Researcher: The target is a SnoaL-like polyketide cyclase from Bacteroidota: MSNKRELDNLSPVEKVLHFWNNVWSPPYNLDLIDELMVEDFIITNSGKDIIGRDNFKAWVAGFLKTVTDSKLENLEIFESKDGTRVVSRWKFTGYHNGMFGITPNGKPIELTGTAIWEIRDNKLAHNWVERSAFEVYKQLI

The starting nanobody, numbered sequentially along the chain: EVQLVESGGGLVQAGGSLRLSCVASGITSIDAMRAWYRQPPGNERDWVATIYGSEILYADSVKGRFTVSRDNAKNTLYLQMNSLEPEDTATYYCWDEFAQIWGQGTLVTVSS

Modelled complex:
């Protein structure tokens, strides 16, 4: 149950954890993207940008359909001294259900990543991420 | 908007060759992971080949017969298919990981 006042009171680290624990894991509450992120949110994935919170939300929705029983575990997380950056190492697990356009076969997957998050206007504004996507891809083809 | 358009399919006799093209429009990156897939009639879609940066991977069934190449100036990915066999009959699709999109496909029919 989101409460705008409660979400505004989360620390930078707590905002990132709330996003991961509720969007990339059960209950997969995509509406939290609207609450936690600025409208002009950007994700830069291996140097390539998806611009706009609505575009990001659609991207997340599409990805989540390709992995069943998925969850994200944060392995390490900390924020910068001025609170404007959060650094996170994470592990995403589940079962292959169409990742990368490959025919579903239920194979267990483990995707790892490292992300830097920008905080702006008390919300998440930018995510720079490097993930083991190609390594997982090679295991599935 | 980002689009992928495949072309170059057609009817060819066994042993023949075809070159497929996949033209991307909109924002794309030359180091994006792109792939060719194919869907034989009545069957599921199969992976054929992938290019990612300088790395090119091929399915065992097409190694030595198919070659992927690209023309960065035209934002085009190619699939050169040689020594075609009836089992290569399929609709061939281009896929772009960055945009998470598919083309509409181009049909290749290999007659015996």
């Amino acid at each position: 149950m989101s409460n705008k006042r409660e979400l505004d009171n989360l620390s930078p680290v707590e905002k990132v954890l709330h996003f991961w624990n509720n969007v990339w894991s059960p209950p997969y509450n995509l509406d939290l993207i609207d609450e936690l992120m600025v409208e002009d949110f950007i994700i830069t994935n291996s140097g390539k940008d998806i611009i706009g919170r609505d575009n990001f939300k659609a991207w997340v929705a599409g990805f989540l359909k390709t992995v069943t029983d998925s969850k994200l575990e944060n392995l390490e997380i900390f924020e910068s001294k001025d609170g404007t950056r959060v650094v996170s190492r994470w592990k995403f697990t589940g079962y292959h259900n169409g990742m990368f356009g490959i025919t579903p076969n239920g194979k267990p997957i483990e995707l790892t990543g490292t992300a830097i998050w920008e905080i702006r206007d008390n919300k998440l504004a930018h995510n720079w991420v490097e993930r083991s996507a190609f390594e997982v891809y090679k295991q599935l083809i | 908007e980002v689009q992928l358009v495949e072309s170059g399919g057609g009817l060819v006799q066994a042993g023949g060759s075809l070159r497929l093209s996949c033209v991307a429009s909109g924002i794309t990156s030359i180091d994006a992971m792109r792939a060719w897939y194919r869907q034989p009639p009545g069957n599921e879609r199969d992976w054929v080949a992938t290019i990612y940066g300088s790395e090119i991977l091929y399915a065992d069934s097409v190694k030595g017969r198919f070659t992927v190449s690209r023309d960065n100036a035209k934002n085009t990915l190619y699939l050169q298919m040689n020594s075609l066999e009836p089992e290569d009959t399929a609709t061939y699709y281009c896929w772009d990981e960055f945009a998470q999109i598919w083309g509409q496909g181009t049909l290749v029919t290999v007659s015996s």

Modeller: All structures and binding outcomes here are computational predictions, and none has been measured.

Researcher: In the binder's CDR2, T50 lies against the target's Y137 and hydrogen-bonds to it. Does T50Y reduce predicted affinity?

Modeller: Yes, predicted affinity decreases. The mutant has no reliable pose, so its contacts are unknown. A tyrosine ring may be too bulky to meet Y137 as threonine does.

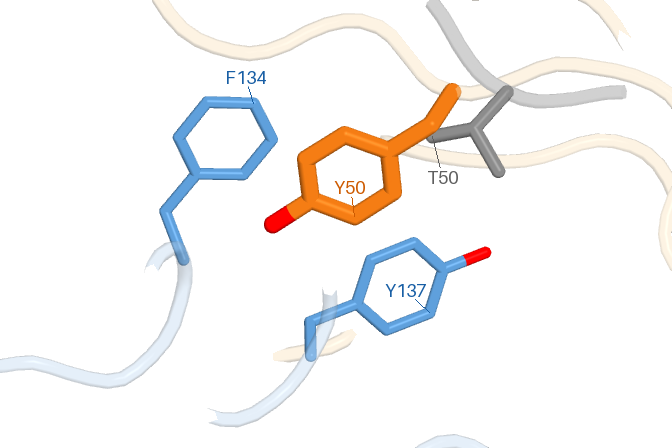
T50Y beside target F134 and Y137, with the old side chain gray, the new one orange and target residues blue. Each close-up shows one of several predicted models, with close polar atoms joined by dashes; the discussion ignores those that don't recur across predictions.

Researcher: The binder's F98, in CDR3, rests on target strand residues K48 and D49. Does F98M compromise modelled recognition?

Modeller: No, it is about the same. Methionine keeps the K48 contact and loses D49, which suggests that touching D49 adds little here. The starting design remains the current lead.

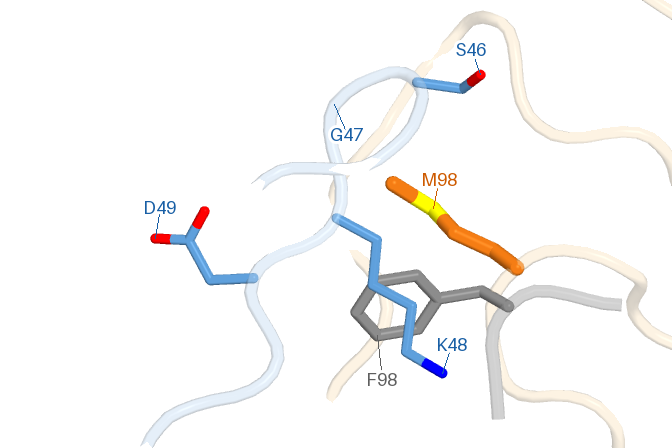
F98M with target S46, G47, K48 and D49.

Researcher: The binder's L57, in CDR2, touches F134, K138 and I141 of the target. Is L57N bad news for predicted binding?

Modeller: Yes, predicted binding suffers, and no convincing pose emerges. Leucine covers a largely nonpolar patch along a target helix, which a polar amide probably suits less well.

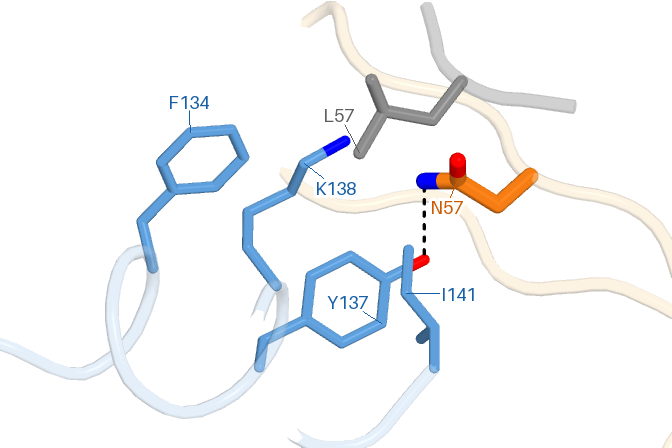
L57N with target F134, Y137, K138 and I141.

Researcher: Back to the binder's F98, against target K48 and D49. Would F98S make a stronger or weaker predicted binder?

Modeller: Neither; it is comparable. Serine still touches K48, though not D49. If so small a residue can stand in, the phenyl ring is probably contributing little.

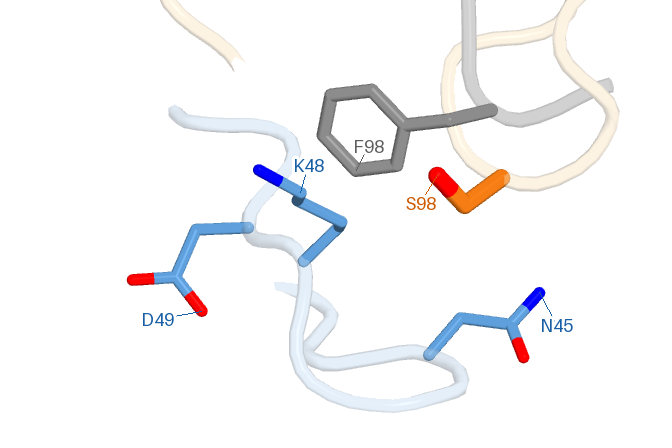
F98S with target N45, K48 and D49.

Researcher: The binder's E55, in CDR2, leans on target F134. Does E55M lower predicted affinity?

Modeller: Yes, it falls in the prediction, and the pose is uncertain. The old contact doesn't explain that, since methionine could also lie against a ring. Glutamate's charge might help near the target's K138, but that is conjecture.

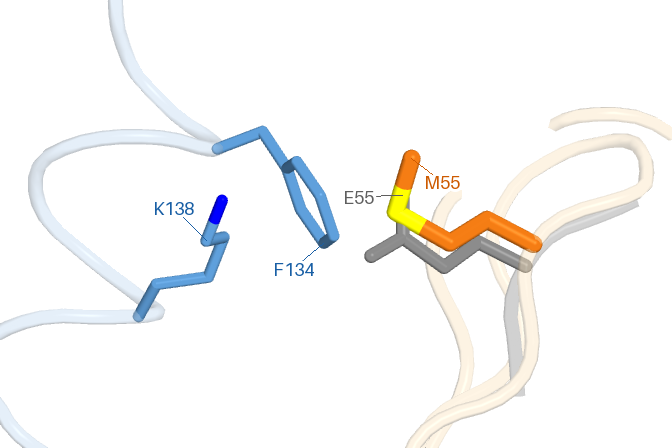
E55M with target F134 and K138.

Researcher: The binder's D31, in CDR1, only grazes target K48, while its T50 hydrogen-bonds to target Y137. Do D31V and T50S together compromise modelled recognition?

Modeller: Yes, it worsens, with no dependable pose. Serine keeps a hydroxyl but lacks threonine's methyl, and valine removes a negative charge near a lysine. Either swap could be responsible.

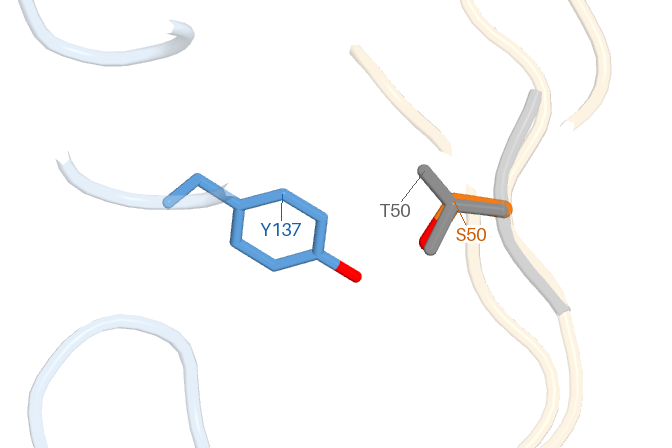
T50S with target Y137, the mutant laid onto the earlier design's pose.

Researcher: Is F98W, replacing the binder's ring on target K48 and D49, bad news for predicted binding?

Modeller: No, good news: predicted binding rises. Tryptophan contacts the target's I43, N45, K48, I50, W59 and R131. It hydrogen-bonds to the K48 backbone, and its own backbone bonds to W59. The binder's S29 also gains a hydrogen bond to the target's S46 backbone.

The indole offers a broad surface and an NH donor, so it plausibly fills a site that phenylalanine, methionine and serine leave unused. This mutant becomes the current lead.

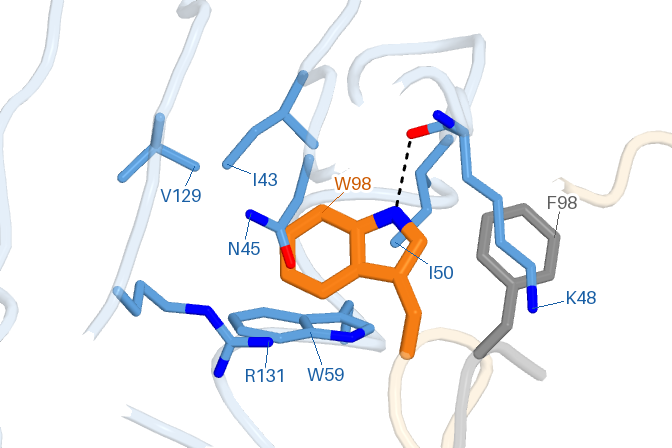
F98W with target I43, N45, K48, I50, W59, V129 and R131.

Researcher: The binder's D96, in CDR3, forms a salt bridge with target K48. With D96Q, is the predicted binder stronger or weaker?

Modeller: Stronger. Yet glutamine makes no lasting target contact. The binder's E97 also loses touch with target F100, and its W98 loses target I43 and the hydrogen bond to K48. The contacts don't explain the gain, though the salt bridge is evidently dispensable. D96Q joins F98W in the current lead.

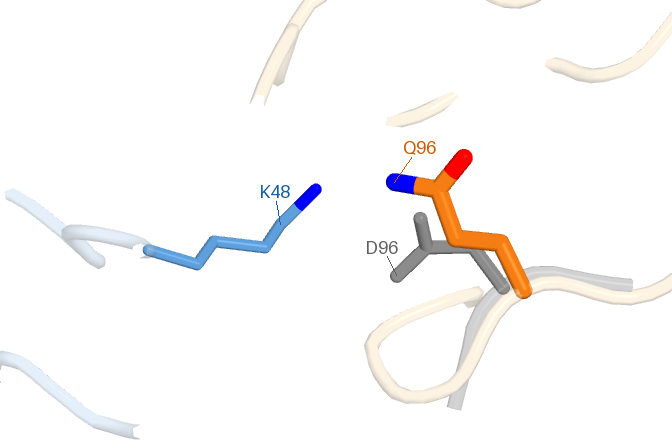
D96Q with target K48.

Researcher: In that lead, CDR3 residues A99 and Q100 have no consistent contact with the target. Do A99Y and Q100M together reduce predicted affinity?

Modeller: No, predicted affinity increases greatly. The binder's Y99 lies on target K48 and I50 and hydrogen-bonds to the D49 backbone. Its M100 settles against W59, G62 and F63 on a target helix. The E97 and W98 contacts lost with D96Q return, although binder M33 loses target F100.

Two idle positions now cover nonpolar surface, which probably explains the gain, but their shares can't be separated. Both swaps enter the current lead.

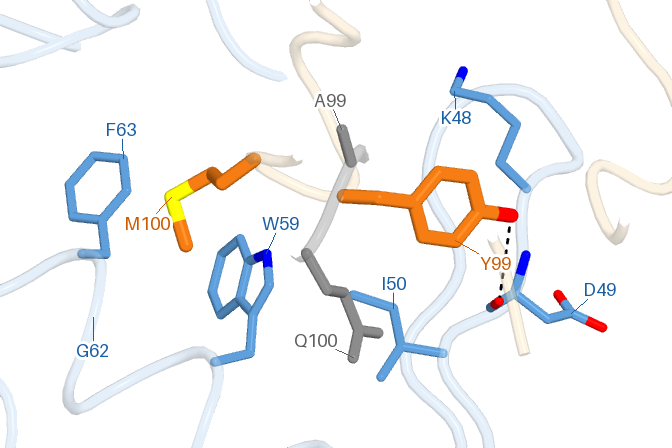
A99Y and Q100M with target K48, D49, I50, W59, G62 and F63, the old binder laid onto the new pose.

Researcher: The binder's M33, in CDR1, touches target F134 and Y137, and its Y52, in CDR2, touches F134. Do M33L and Y52T compromise modelled recognition?

Modeller: Yes, severely. Both new residues keep the same partners, while binder W98 loses target V129 and binder Y99 stops resting on target K48. Changed shapes against the helix may disturb how CDR3 sits, but this pair alone can't show which swap matters.

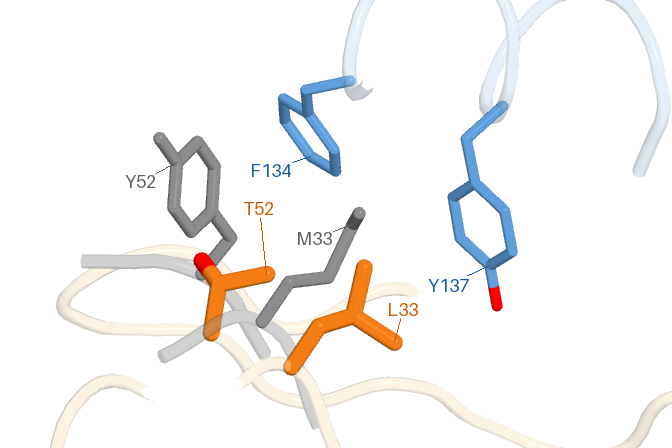
M33L and Y52T with target F134 and Y137.

Researcher: Is Y52T alone, replacing that binder ring against target F134, bad news for predicted binding?

Modeller: Yes, predicted binding suffers badly, and no trustworthy pose remains. Threonine probably can't replace the broad contact between two aromatic rings. This swap could account for the preceding loss by itself, leaving M33L's effect unknown.

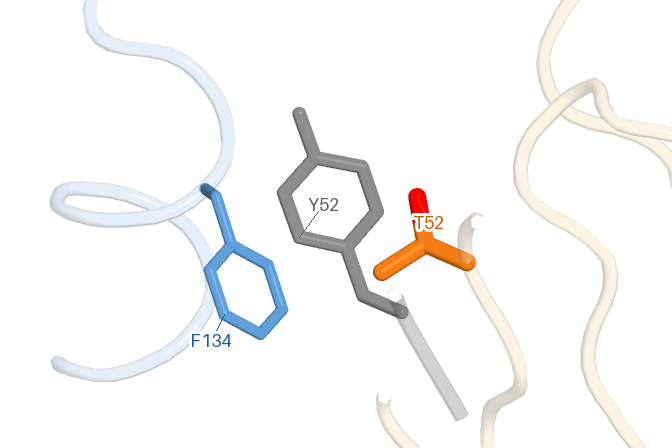
Y52T with target F134.

Researcher: The binder's W98 touches target I43, N45, K48, I50, W59, V129 and R131, and its Y99 covers K48 and I50; both also make hydrogen bonds. Would W98Y with Y99D give a stronger or weaker predicted binder?

Modeller: Much weaker. Y98 keeps only N45, K48 and its backbone bond to W59, and D99 has no stable contact. Binder M33 regains target F100. The smaller ring probably underfills the site, and aspartate can't cover nonpolar surface as tyrosine does. Either or both may cause the drop.

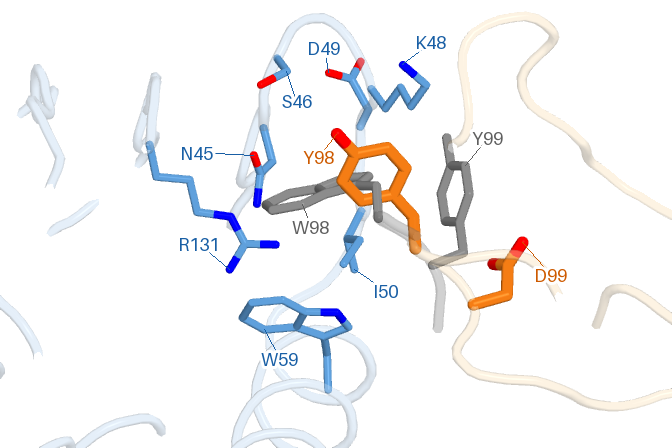
W98Y and Y99D with target N45, S46, K48, D49, I50, W59 and R131.

Researcher: The binder's M33 sits against target F134 and Y137. Does M33I reduce predicted affinity?

Modeller: Yes, it decreases in the model. Isoleucine keeps both partners and adds target F100, but binder Y99 loses its hydrogen bond to the target's D49 backbone. A stiffer, branched side chain may shift the fit, so an extra contact needn't help.

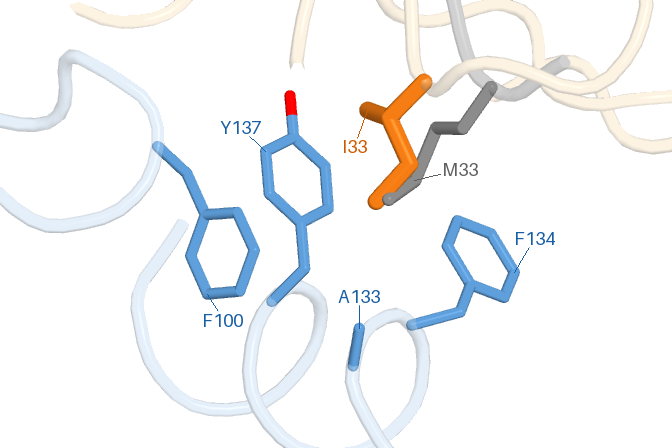
M33I with target F100, A133, F134 and Y137.

Researcher: The binder's Y52 meets target F134, and its E97, in CDR3, touches target F100 and forms a salt bridge with R131. Do Y52H and E97N compromise modelled recognition?

Modeller: Yes, heavily. Histidine still touches F134 and asparagine still touches F100, but the salt bridge is gone and binder W98 loses target V129. New contacts with target F100, from binder M33 and a W95 hydrogen bond, don't compensate. The lost charge and the smaller ring are both plausible causes.

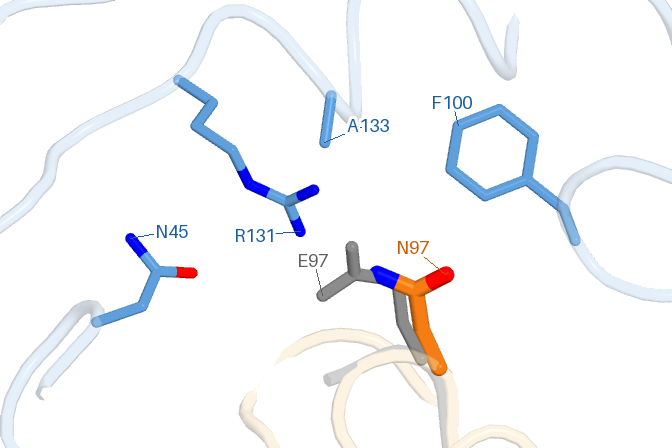
E97N with target N45, F100, R131 and A133.

Researcher: The binder's S54, in CDR2, has no regular contact with the target. Is S54T bad news for predicted binding?

Modeller: No, the prediction is neutral. Threonine also stays clear of the target, so its added methyl probably has little to act on. Binder S29 gains a hydrogen bond to the target's S46 backbone without apparent benefit. The current lead keeps serine.

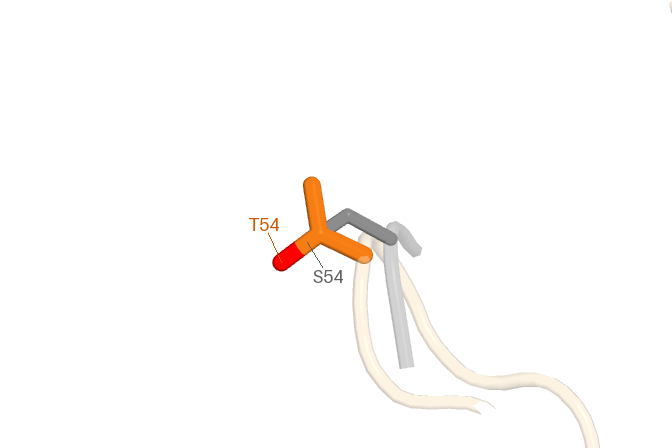
S54T, with no target residue near enough to draw.

Researcher: The binder's I30, in CDR1, also lacks a persistent target contact. Does I30G make a stronger or weaker predicted binder?

Modeller: Neither; it is much as before. Glycine makes no contact either, while binder M33 gains target F100 and binder M100 loses target G62. This side chain seems to matter little to the interface, and the swap isn't kept.

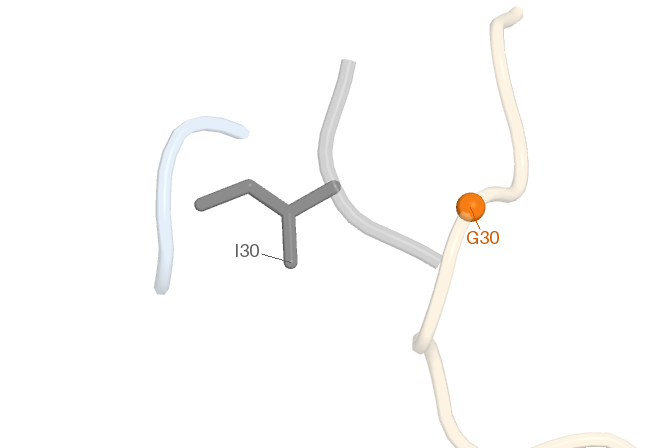
I30G, the old binder laid onto the new pose, with no target residue near enough to draw.

Researcher: The binder's T50 hydrogen-bonds to target Y137, and its L57 now touches F134 and K138. Do T50S and L57E reduce predicted affinity?

Modeller: Yes, predicted affinity drops sharply, with no credible pose. Glutamate might seem a good partner for K138, but, like asparagine, it would put a polar group by F134. That may be costly, though T50S could contribute too.

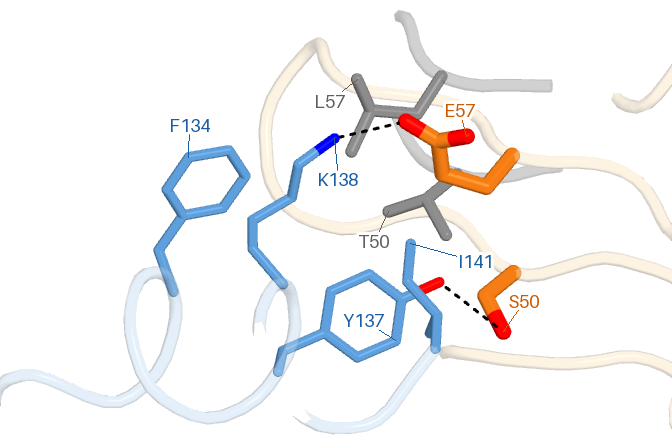
T50S and L57E with target F134, Y137, K138 and I141.

Researcher: Which design is best overall, and what does this target want from a binder?

Modeller: The current lead carries D96Q, F98W, A99Y and Q100M, all in CDR3. It has a confidently modelled interface and is predicted to bind far better than the start: EVQLVESGGGLVQAGGSLRLSCVASGITSIDAMRAWYRQPPGNERDWVATIYGSEILYADSVKGRFTVSRDNAKNTLYLQMNSLEPEDTATYYCWQEWYMIWGQGTLVTVSS

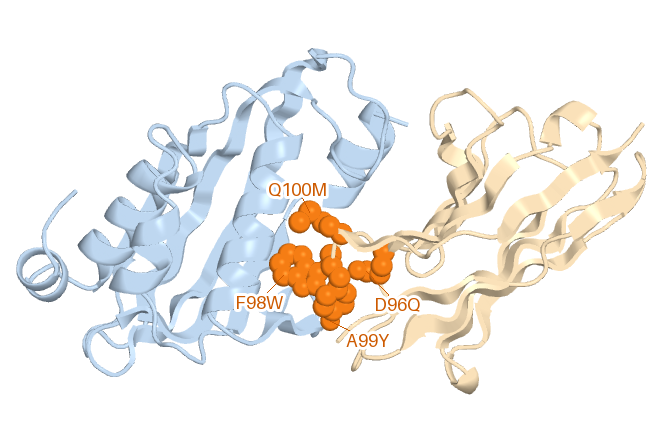
The final complex, with the target pale blue, the binder pale orange and side chains that differ from the start as orange spheres.

The predictions favor large aromatic and nonpolar side chains in CDR3. Tryptophan at binder position 98 spans the target's strands and W59. Tyrosine at 99 and methionine at 100, supported as a pair, extend that cover from target K48 and I50 to F63. Glutamine is preferred to aspartate at 96, for unclear reasons, and E97 seems worth keeping opposite target R131, though it is never changed alone.

Against the target helix bearing F134, Y137 and K138, they favor the binder's original residues: flexible M33, small hydrogen-bonding T50, aromatic Y52, acidic E55 and nonpolar L57. Binder framework residues Y37, R45 and W47 add hydrogen bonds to target F100, T103 and Y137, respectively, but no swap tests them. Binder positions 30 and 54 tolerate the changes tried.

The predictions argue against bulk at binder position 50, a small residue at 52, polar groups at 57, isoleucine at 33, methionine at 55, and shrinking 98 while making 99 acidic.